Student: The target is a peptidase A2 domain-containing protein from Chloroflexota, possibly just one domain of it.

Target: MTTLIFPYKEKQHPVFGQVSRPVLAVDLFVPRFGQWLTVQDILADTGADLSVVPLALGRVFVDEVESGIPVSLRGSITAVSTANAFLHTLTARLGDLQFTMPVAIALENNVPPILGRRDALDRFVARFVNGEELILQV

Starting nanobody: QVQLVQSGGGLVQAGGSLRLSCAASVRNLSSFLLGWYRQAPGKQRELVADILSDKLTSYADSGKGRFTISRDNAKNTVYLQMNRLKPEDTAVYYCHALSLQGYVGEAWGQGTQVTVSS

Here is the predicted structure of the unmutated complex.
């Protein structure tokens, strides 16, 4: 049994001043460097089907973003909009656990990095504890 | 807000060399992925080289073995050394910086012309 613990981080909020958010660091493999890159402050989001990264970050992990499977992320301006992201399979690492997961690379930079459910959060028993820490158990 | 100030470039004969420089307005350059892109007339902007650390560099096939990216953290500057230049290297070259923290910050230099005559 592997247990990973991620304390929430304080972030600025325009109304409340500060809020605590369930963010974590995830290692993602960068093929052109042959090395892992730690992506900080990824939001654990059980409401997201797919993990998401912004365009500029996504270009680190794939040579051609638009070679992925076109997808439309929820929260777009319209439900009938054209594809606003491209899906790629990335190799991730959390602690000693290495796995692959689908990641939607958005075509814009104004989205936060998100760890969603498919082949990501759903691999774990996820505990969001008292607004203070995220615990992932497998 | 990161600002990137480019220098270098110009006209050179085929087989010659140029060194491009890009100074960044940041306190800690090591938290950025730094790179050089180029755009020839009628073509899309393409990655030439990038650097995550002194030991983690990558190069596009077009410049591999001829181009070297490096950085000087004390001067907050990234360099592209281009050797054995060919006419097909003629393009506008752009410095690029990508912040790797949370929400992604991206900045581009203004570009510098490199012209390689045959």
């Amino acid at each position: 049994m592997t247990t990973l613990i991620f304390p929430y981080k304080e972030k600025q909020h325009p109304v409340f001043g500060q809020v605590s958010r369930p963010v974590l660091a995830v290692d993602l493999f960068v093929p052109r460097f042959g090395q892992w890159l730690t992506v900080q402050d990824i939001l654990a989001d059980t409401g997201a089907d797919l993990s998401v990264v912004p365009l500029a970050l996504g270009r680190v992990f794939v040579d051609e973003v638009e070679s992925g499977i076109p997808v439309s992320l929820r929260g777009s301006i319209t439900a009938v909009s054209t594809a606003n992201a491209f899906l790629h399979t990335l190799t991730a690492r959390l602690g000693d656990l290495q796995f692959t997961m689908p990641v939607a690379i958005a075509l814009e930079n104004n989205v936060p990095p998100i760890l969603g459910r498919r082949d990501a959060l759903d691999r774990f028993v996820a505990r969001f504890v008292n607004g203070e820490e995220l615990i992932l158990q497998v | 807000q990161v600002q990137l100030v480019q220098s270098g470039g110009g006209l050179v004969q085929a087989g010659g060399s140029l060194r491009l420089s890009c100074a960044a307005s940041v306190r800690n350059l090591s938290s950025f992925l730094l790179g050089w892109y180029r755009q020839a007339p009628g073509k899309q902007r393409e990655l030439v080289a990038d650097i995550l650390s002194d030991k983690l560099t990558s190069y596009a096939d077009s410049g591999k073995g001829r181009f070297t990216i490096s950085r000087d953290n004390a001067k907050n500057t990234v360099y592209l050394q281009m050797n054995r230049l060919k006419p097909e290297d003629t393009a506008v070259y752009y410095c690029h910086a990508l912040s790797l923290q949370g929400y992604v910050g991206e900045a581009w230099g203004q570009g510098t012309q490199v012209t390689v005559s045959s």

Numbering each chain sequentially, where is the site?

Tutor: It spans the target's helical Arg32, Phe33, Ala56, Leu57, Arg59 and Val60, a strand including Gln35 and Leu37, and loop residues such as Gln40, Pro54 and Asn109. All structures and binding effects here, however believable, are computed rather than measured.

Student: What do the binder substitutions p.Leu33Ala and p.Leu56Phe do?

Tutor: Predicted affinity falls sharply, and no reliable pose emerges. Binder Leu33 in CDR1 and Leu56 in CDR2 both rest against target Phe33. Shrinking one may leave a cavity, while enlarging the other may crowd the site.

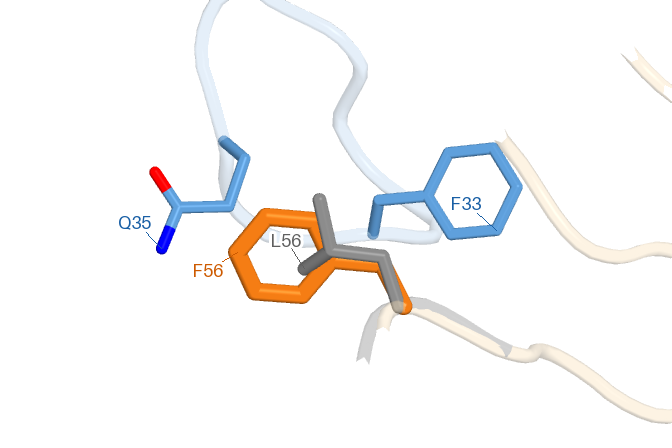
Binder p.Leu56Phe, overlaid on the earlier pose near target Phe33 and Gln35, with old side chains gray, new ones orange and target residues blue. Here and below, any dashes link polar atoms that lie close in one sampled model; some don't hold up in repeat predictions, and the text doesn't count them.

Student: And p.His96Arg with p.Gly102Tyr, in CDR3?

Tutor: Predicted affinity falls. Both new side chains only graze the target, while binder Ser58 loses its hydrogen bond to target Arg32 and binder Val104 leaves target Pro54. The added bulk may shift the fit.

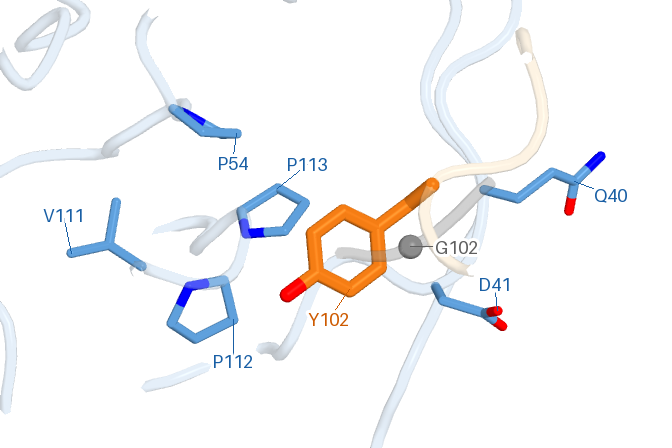
Binder p.Gly102Tyr near target Gln40, Asp41 and Pro54.

Student: What about p.Leu33Ile and p.Leu56Val?

Tutor: Predicted affinity rises, making this the running best. Binder Ile33 keeps target Phe33 and Val60 and adds Leu37, while binder Val56 retains target Phe33 and Gln35. The binder's framework Leu47 meets target Arg32, though its Tyr103 leaves target Pro112. Compact, branched side chains may suit this hydrophobic patch, but neither earns the credit alone.

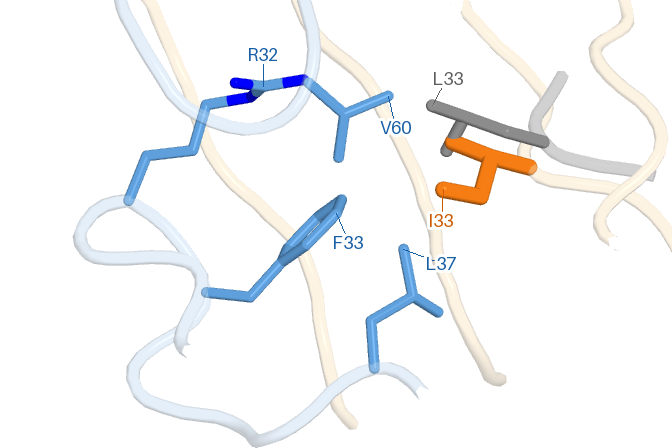
Binder p.Leu33Ile among target Arg32, Phe33, Leu37 and Val60.

Student: Carrying those forward, what of p.Asp50Asn, p.Ile51Val and p.Ser58Asn in CDR2?

Tutor: There is a large fall in predicted affinity. Target Arg32 loses both its salt bridge with binder Asp50 and its hydrogen bond with Ser58, and packing around target Phe33 thins. Neutral asparagine cannot replace the charge, and new CDR3 contacts apparently fail to compensate.

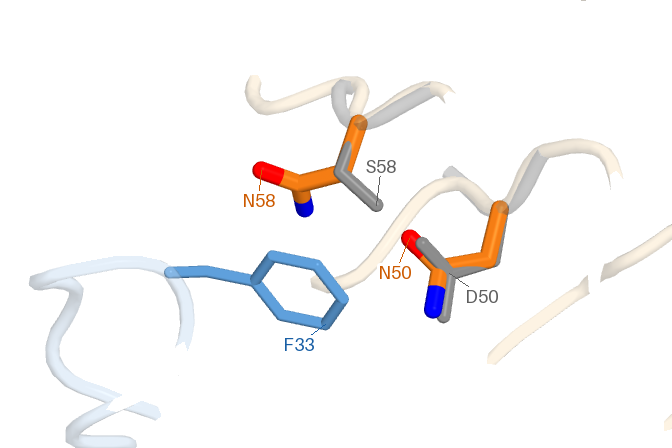
Binder p.Ser58Asn and p.Asp50Asn near target Phe33, with the old binder overlaid on the new pose.

Student: How do p.Ser58Ile, p.Leu100Ile and p.Val104Leu fare?

Tutor: Predicted affinity falls steeply, with no dependable pose. Isoleucine lacks the hydroxyl that binder Ser58 offers target Arg32. The other two substitutions reshape side chains lying against target Leu37 and Pro54, so any could contribute.

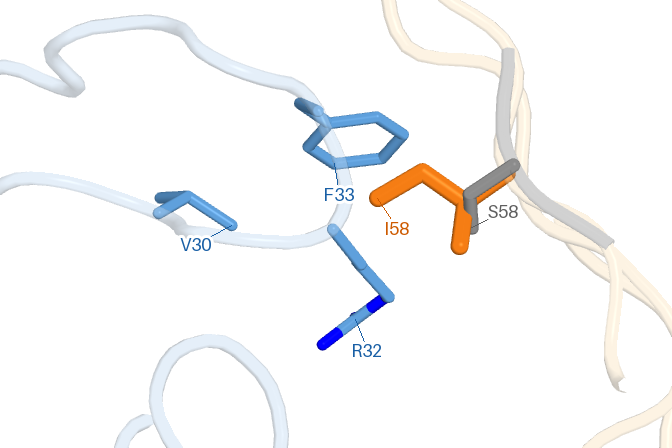
Binder p.Ser58Ile, overlaid on the earlier pose near target Arg32 and Phe33.

Student: And p.Ser58Thr, p.Tyr103Ser and p.Val104Asp?

Tutor: Predicted affinity again falls far, and the pose is uncertain. Threonine keeps a hydroxyl, but its extra methyl may crowd target Arg32 and Phe33. Binder Asp104 also puts a charge where valine meets the nonpolar target Pro54.

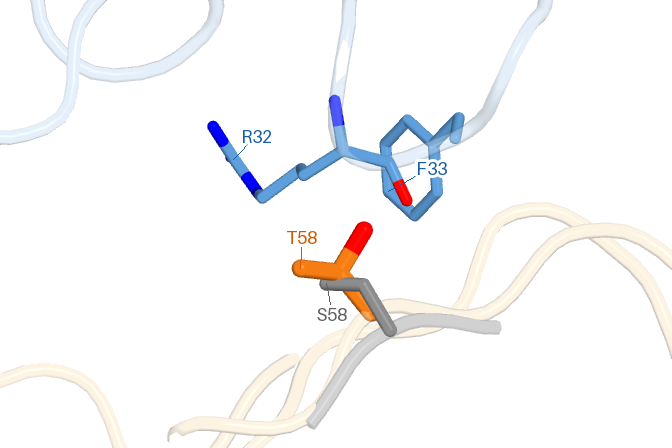
Binder p.Ser58Thr, overlaid on the earlier pose beside target Arg32 and Phe33.

Student: What happens with p.Ser58Arg and p.Leu98Lys?

Tutor: Predicted affinity falls heavily, without a trustworthy pose. Binder Arg58 would face the like-charged target Arg32, and binder Lys98 would bring charge to a hydrophobic contact with target Ala56.

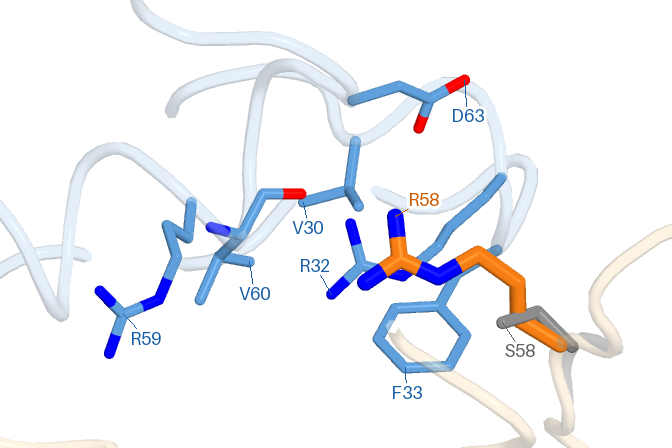
Binder p.Ser58Arg, overlaid on the earlier pose near target Arg32, Phe33 and Arg59.

Student: What about p.Ile33Glu with p.Leu52Ile?

Tutor: A steep fall in predicted affinity follows, and the binder cannot be placed reliably. Burying glutamate among target Phe33, Leu37 and Val60 is probably costly. The altered branching at binder position 52, in CDR2, may also disturb its fit against target Phe33 and Gln35.

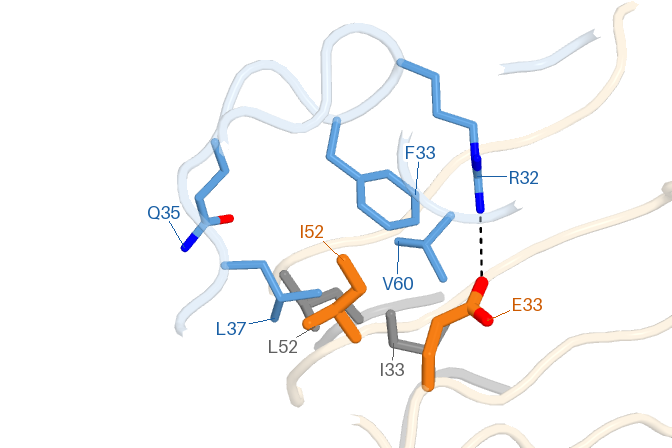
Binder p.Leu52Ile and p.Ile33Glu near target Phe33, Gln35, Leu37 and Val60.

Student: And p.Ile33Phe with p.Gly102Arg?

Tutor: Predicted affinity falls a long way. The binder's new phenylalanine meets target Phe33 and Val60 but loses Leu37, and its new arginine merely brushes target Asp41. The ring may fit poorly, though these modest contact changes hardly explain so large a fall.

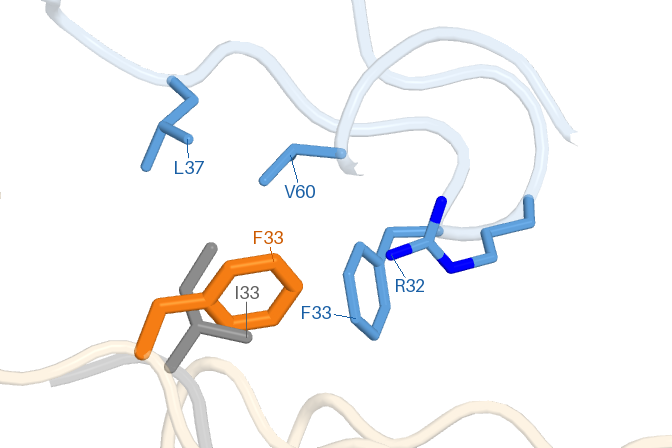
Binder p.Ile33Phe among target Arg32, Phe33, Leu37 and Val60.

Student: What do p.Leu29Ser, p.Leu34Met and p.Asp54Asn do?

Tutor: Predicted affinity rises, and this becomes the running best. Binder positions 29 and 34, in CDR1, make no lasting target contact before or after. Binder Asn54 in CDR2 now grazes target Gln35, and binder Leu52 gains target Leu37. The loops may settle differently, but the contacts leave the cause open.

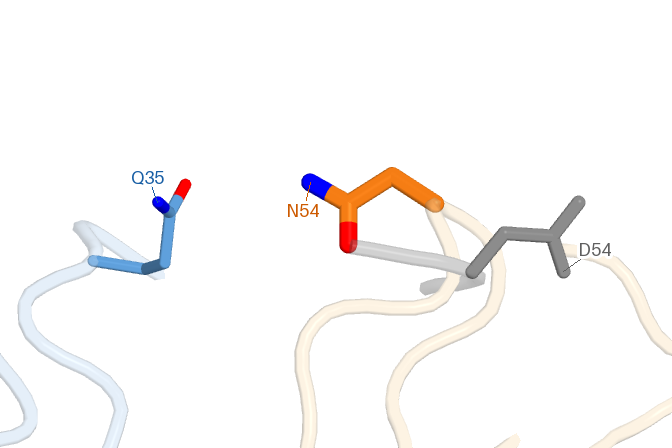
Binder p.Asp54Asn near target Gln35, with the old binder overlaid on the new pose.

Student: Building on that, what of p.Leu100Tyr and p.Glu106Phe in CDR3?

Tutor: Predicted affinity falls. In the running best, binder Glu106 forms a salt bridge with target Arg59 and a hydrogen bond with Asn109, and phenylalanine loses both. Binder Tyr100 still meets target Leu37 but lacks Leu100's backbone hydrogen bond to target Gln40. Those polar losses plausibly outweigh the added packing.

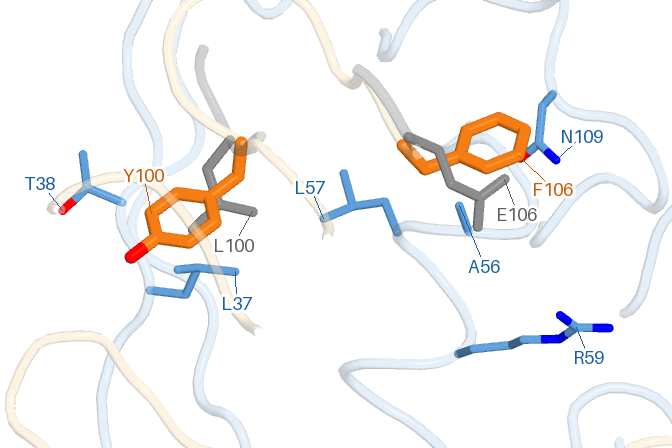
Binder p.Leu100Tyr and p.Glu106Phe near target Leu37, Ala56, Arg59 and Asn109.

Student: And p.Ile51Tyr, p.Ser58Leu and p.Leu98Ile?

Tutor: Predicted affinity falls sharply, leaving no credible pose. Binder position 58 again loses its hydroxyl beside target Arg32. Bulk at binder 51, near target Phe33, or different branching at 98, against target Ala56, could also matter.

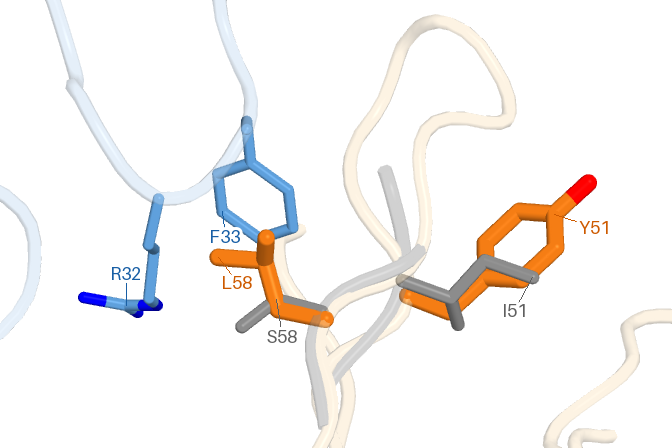
Binder p.Ser58Leu and p.Ile51Tyr, overlaid on the earlier pose near target Arg32 and Phe33.

Student: How about p.Leu98Arg with p.Leu100Pro?

Tutor: The fall in predicted affinity is large, and the pose is unresolved. The binder gives up leucines that cover target Ala56 and Leu37. Proline also stiffens the loop and lacks an amide hydrogen, which could disrupt backbone pairing with target Gln40.

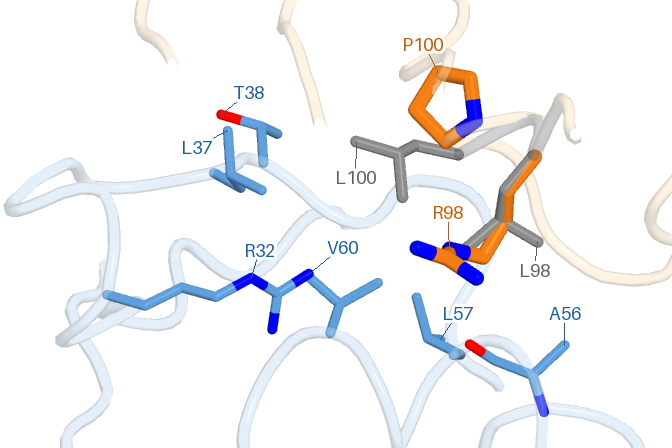
Binder p.Leu100Pro and p.Leu98Arg, overlaid on the earlier pose near target Leu37, Thr38 and Ala56.

Student: What follows from p.Leu52Ile and p.Glu106Tyr?

Tutor: Predicted affinity falls steeply. Binder Tyr106 keeps a hydrogen bond to target Asn109 but cannot form the salt bridge with Arg59. Binder Ile52 holds target Phe33 and Leu37 but loses Gln35. Either loss may count.

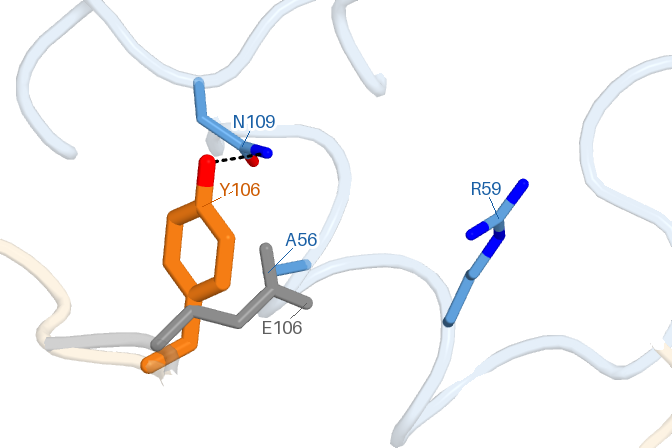
Binder p.Glu106Tyr near target Ala56, Arg59 and Asn109.

Student: And p.Lys55Gly with p.Tyr103Gly?

Tutor: Predicted affinity holds about level, so the running best stays. Neither binder position, in CDR2 and CDR3 respectively, engages the target consistently before or after, which probably makes both side chains dispensable.

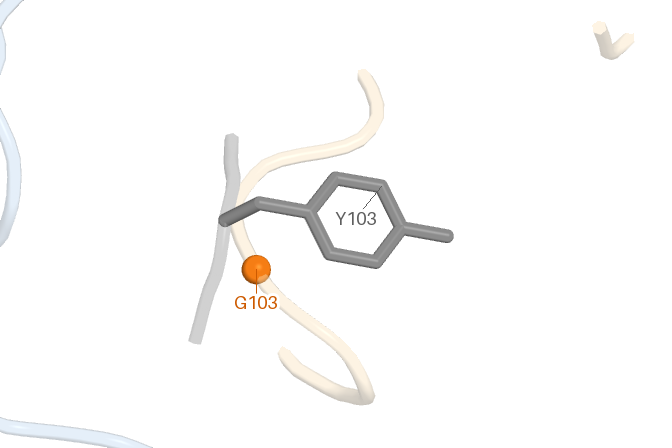
Binder p.Tyr103Gly, with no target residue close enough to draw.

Student: What about p.Phe32Ala and p.Gln101Arg?

Tutor: Predicted affinity is essentially unchanged, and neither is kept. Binder position 32 in CDR1 remains clear of the interface. Binder Arg101 in CDR3 skims target Asp41 as well as Gln40, without forming a salt bridge.

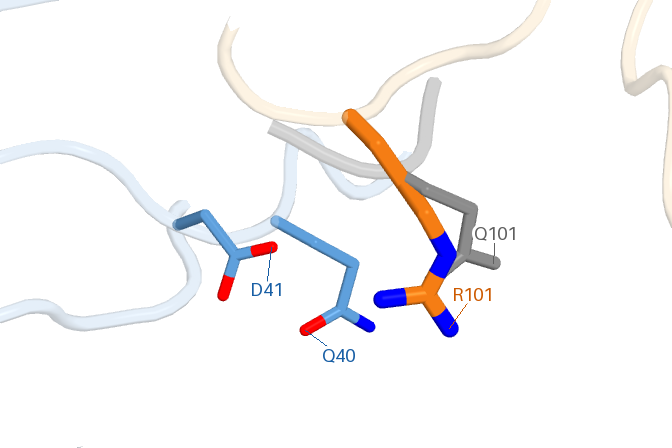
Binder p.Gln101Arg near target Gln40 and Asp41.

Student: And p.Asn54Ser with p.Glu106Phe?

Tutor: This round, predicted affinity falls. Binder Ser54 gives up only a faint touch on target Gln35. Binder Phe106 keeps target Ala56 but loses the bonds to Arg59 and Asn109, which seems the likelier cause.

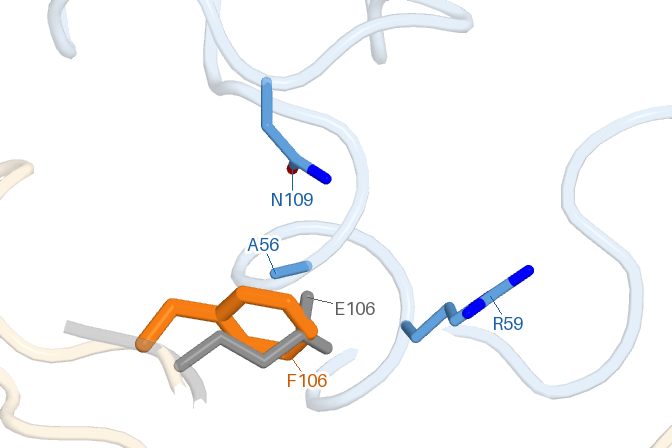
Binder p.Glu106Phe near target Ala56, Arg59 and Asn109.

Student: What do p.Asn54Ser, p.Val56Trp and p.Val104Tyr do?

Tutor: Predicted affinity stays about the same. Binder Trp56 retains target Phe33 and Gln35, so bulk can fit there. Binder Tyr104 trades target Pro54 for Val39, Leu57, Pro113 and a hydrogen bond to Gln40's backbone, while binder Leu52 loses target Gln35. Extra contacts bring no net gain. Since p.Asn54Ser is tolerated here, suspicion in the previous round shifts further toward p.Glu106Phe.

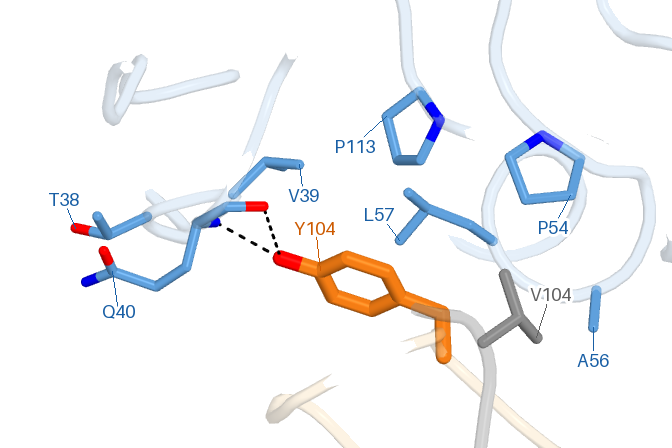
Binder p.Val104Tyr near target Val39, Gln40, Pro54, Leu57 and Pro113.

Student: Which design is best overall?

Tutor: The one carrying p.Leu29Ser, p.Leu33Ile, p.Leu34Met, p.Asp54Asn and p.Leu56Val. Its predicted affinity is far above the start's, with moderate confidence in the modelled interface.

Final nanobody: QVQLVQSGGGLVQAGGSLRLSCAASVRNSSSFIMGWYRQAPGKQRELVADILSNKVTSYADSGKGRFTISRDNAKNTVYLQMNRLKPEDTAVYYCHALSLQGYVGEAWGQGTQVTVSS

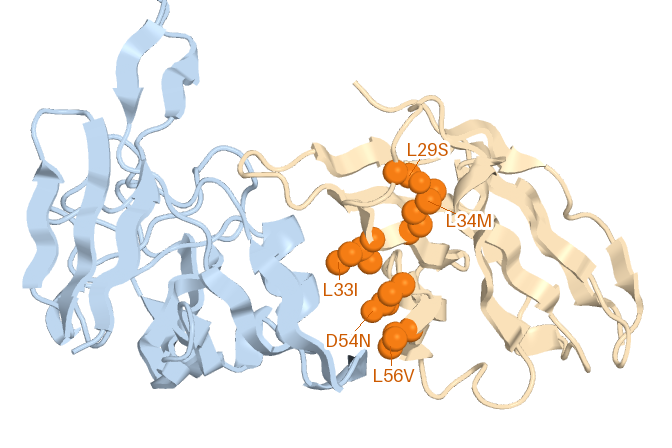
The final complex, with target pale blue, binder pale orange and side chains that differ from the start as orange spheres.

Student: So what does this target want from a binder?

Tutor: The predictions favor acidic partners for its arginines: binder Asp50 for target Arg32, supported by the small hydroxyl side chain of Ser58, and binder Glu106 for target Arg59 and Asn109. They favor hydrophobic binder residues, Ile33, Leu52 and Val56, over target Phe33, Leu37 and Val60. In CDR3, they favor Leu98 against target Ala56, and Leu100 against target Leu37 with backbone pairing to Gln40.

Substitutions come in groups, so individual blame is tentative. Still, the predictions argue against replacing binder Ser58, removing either acid, or putting charge at binder 33 or 98. Binder positions 32, 55, 101 and 103 appear more forgiving.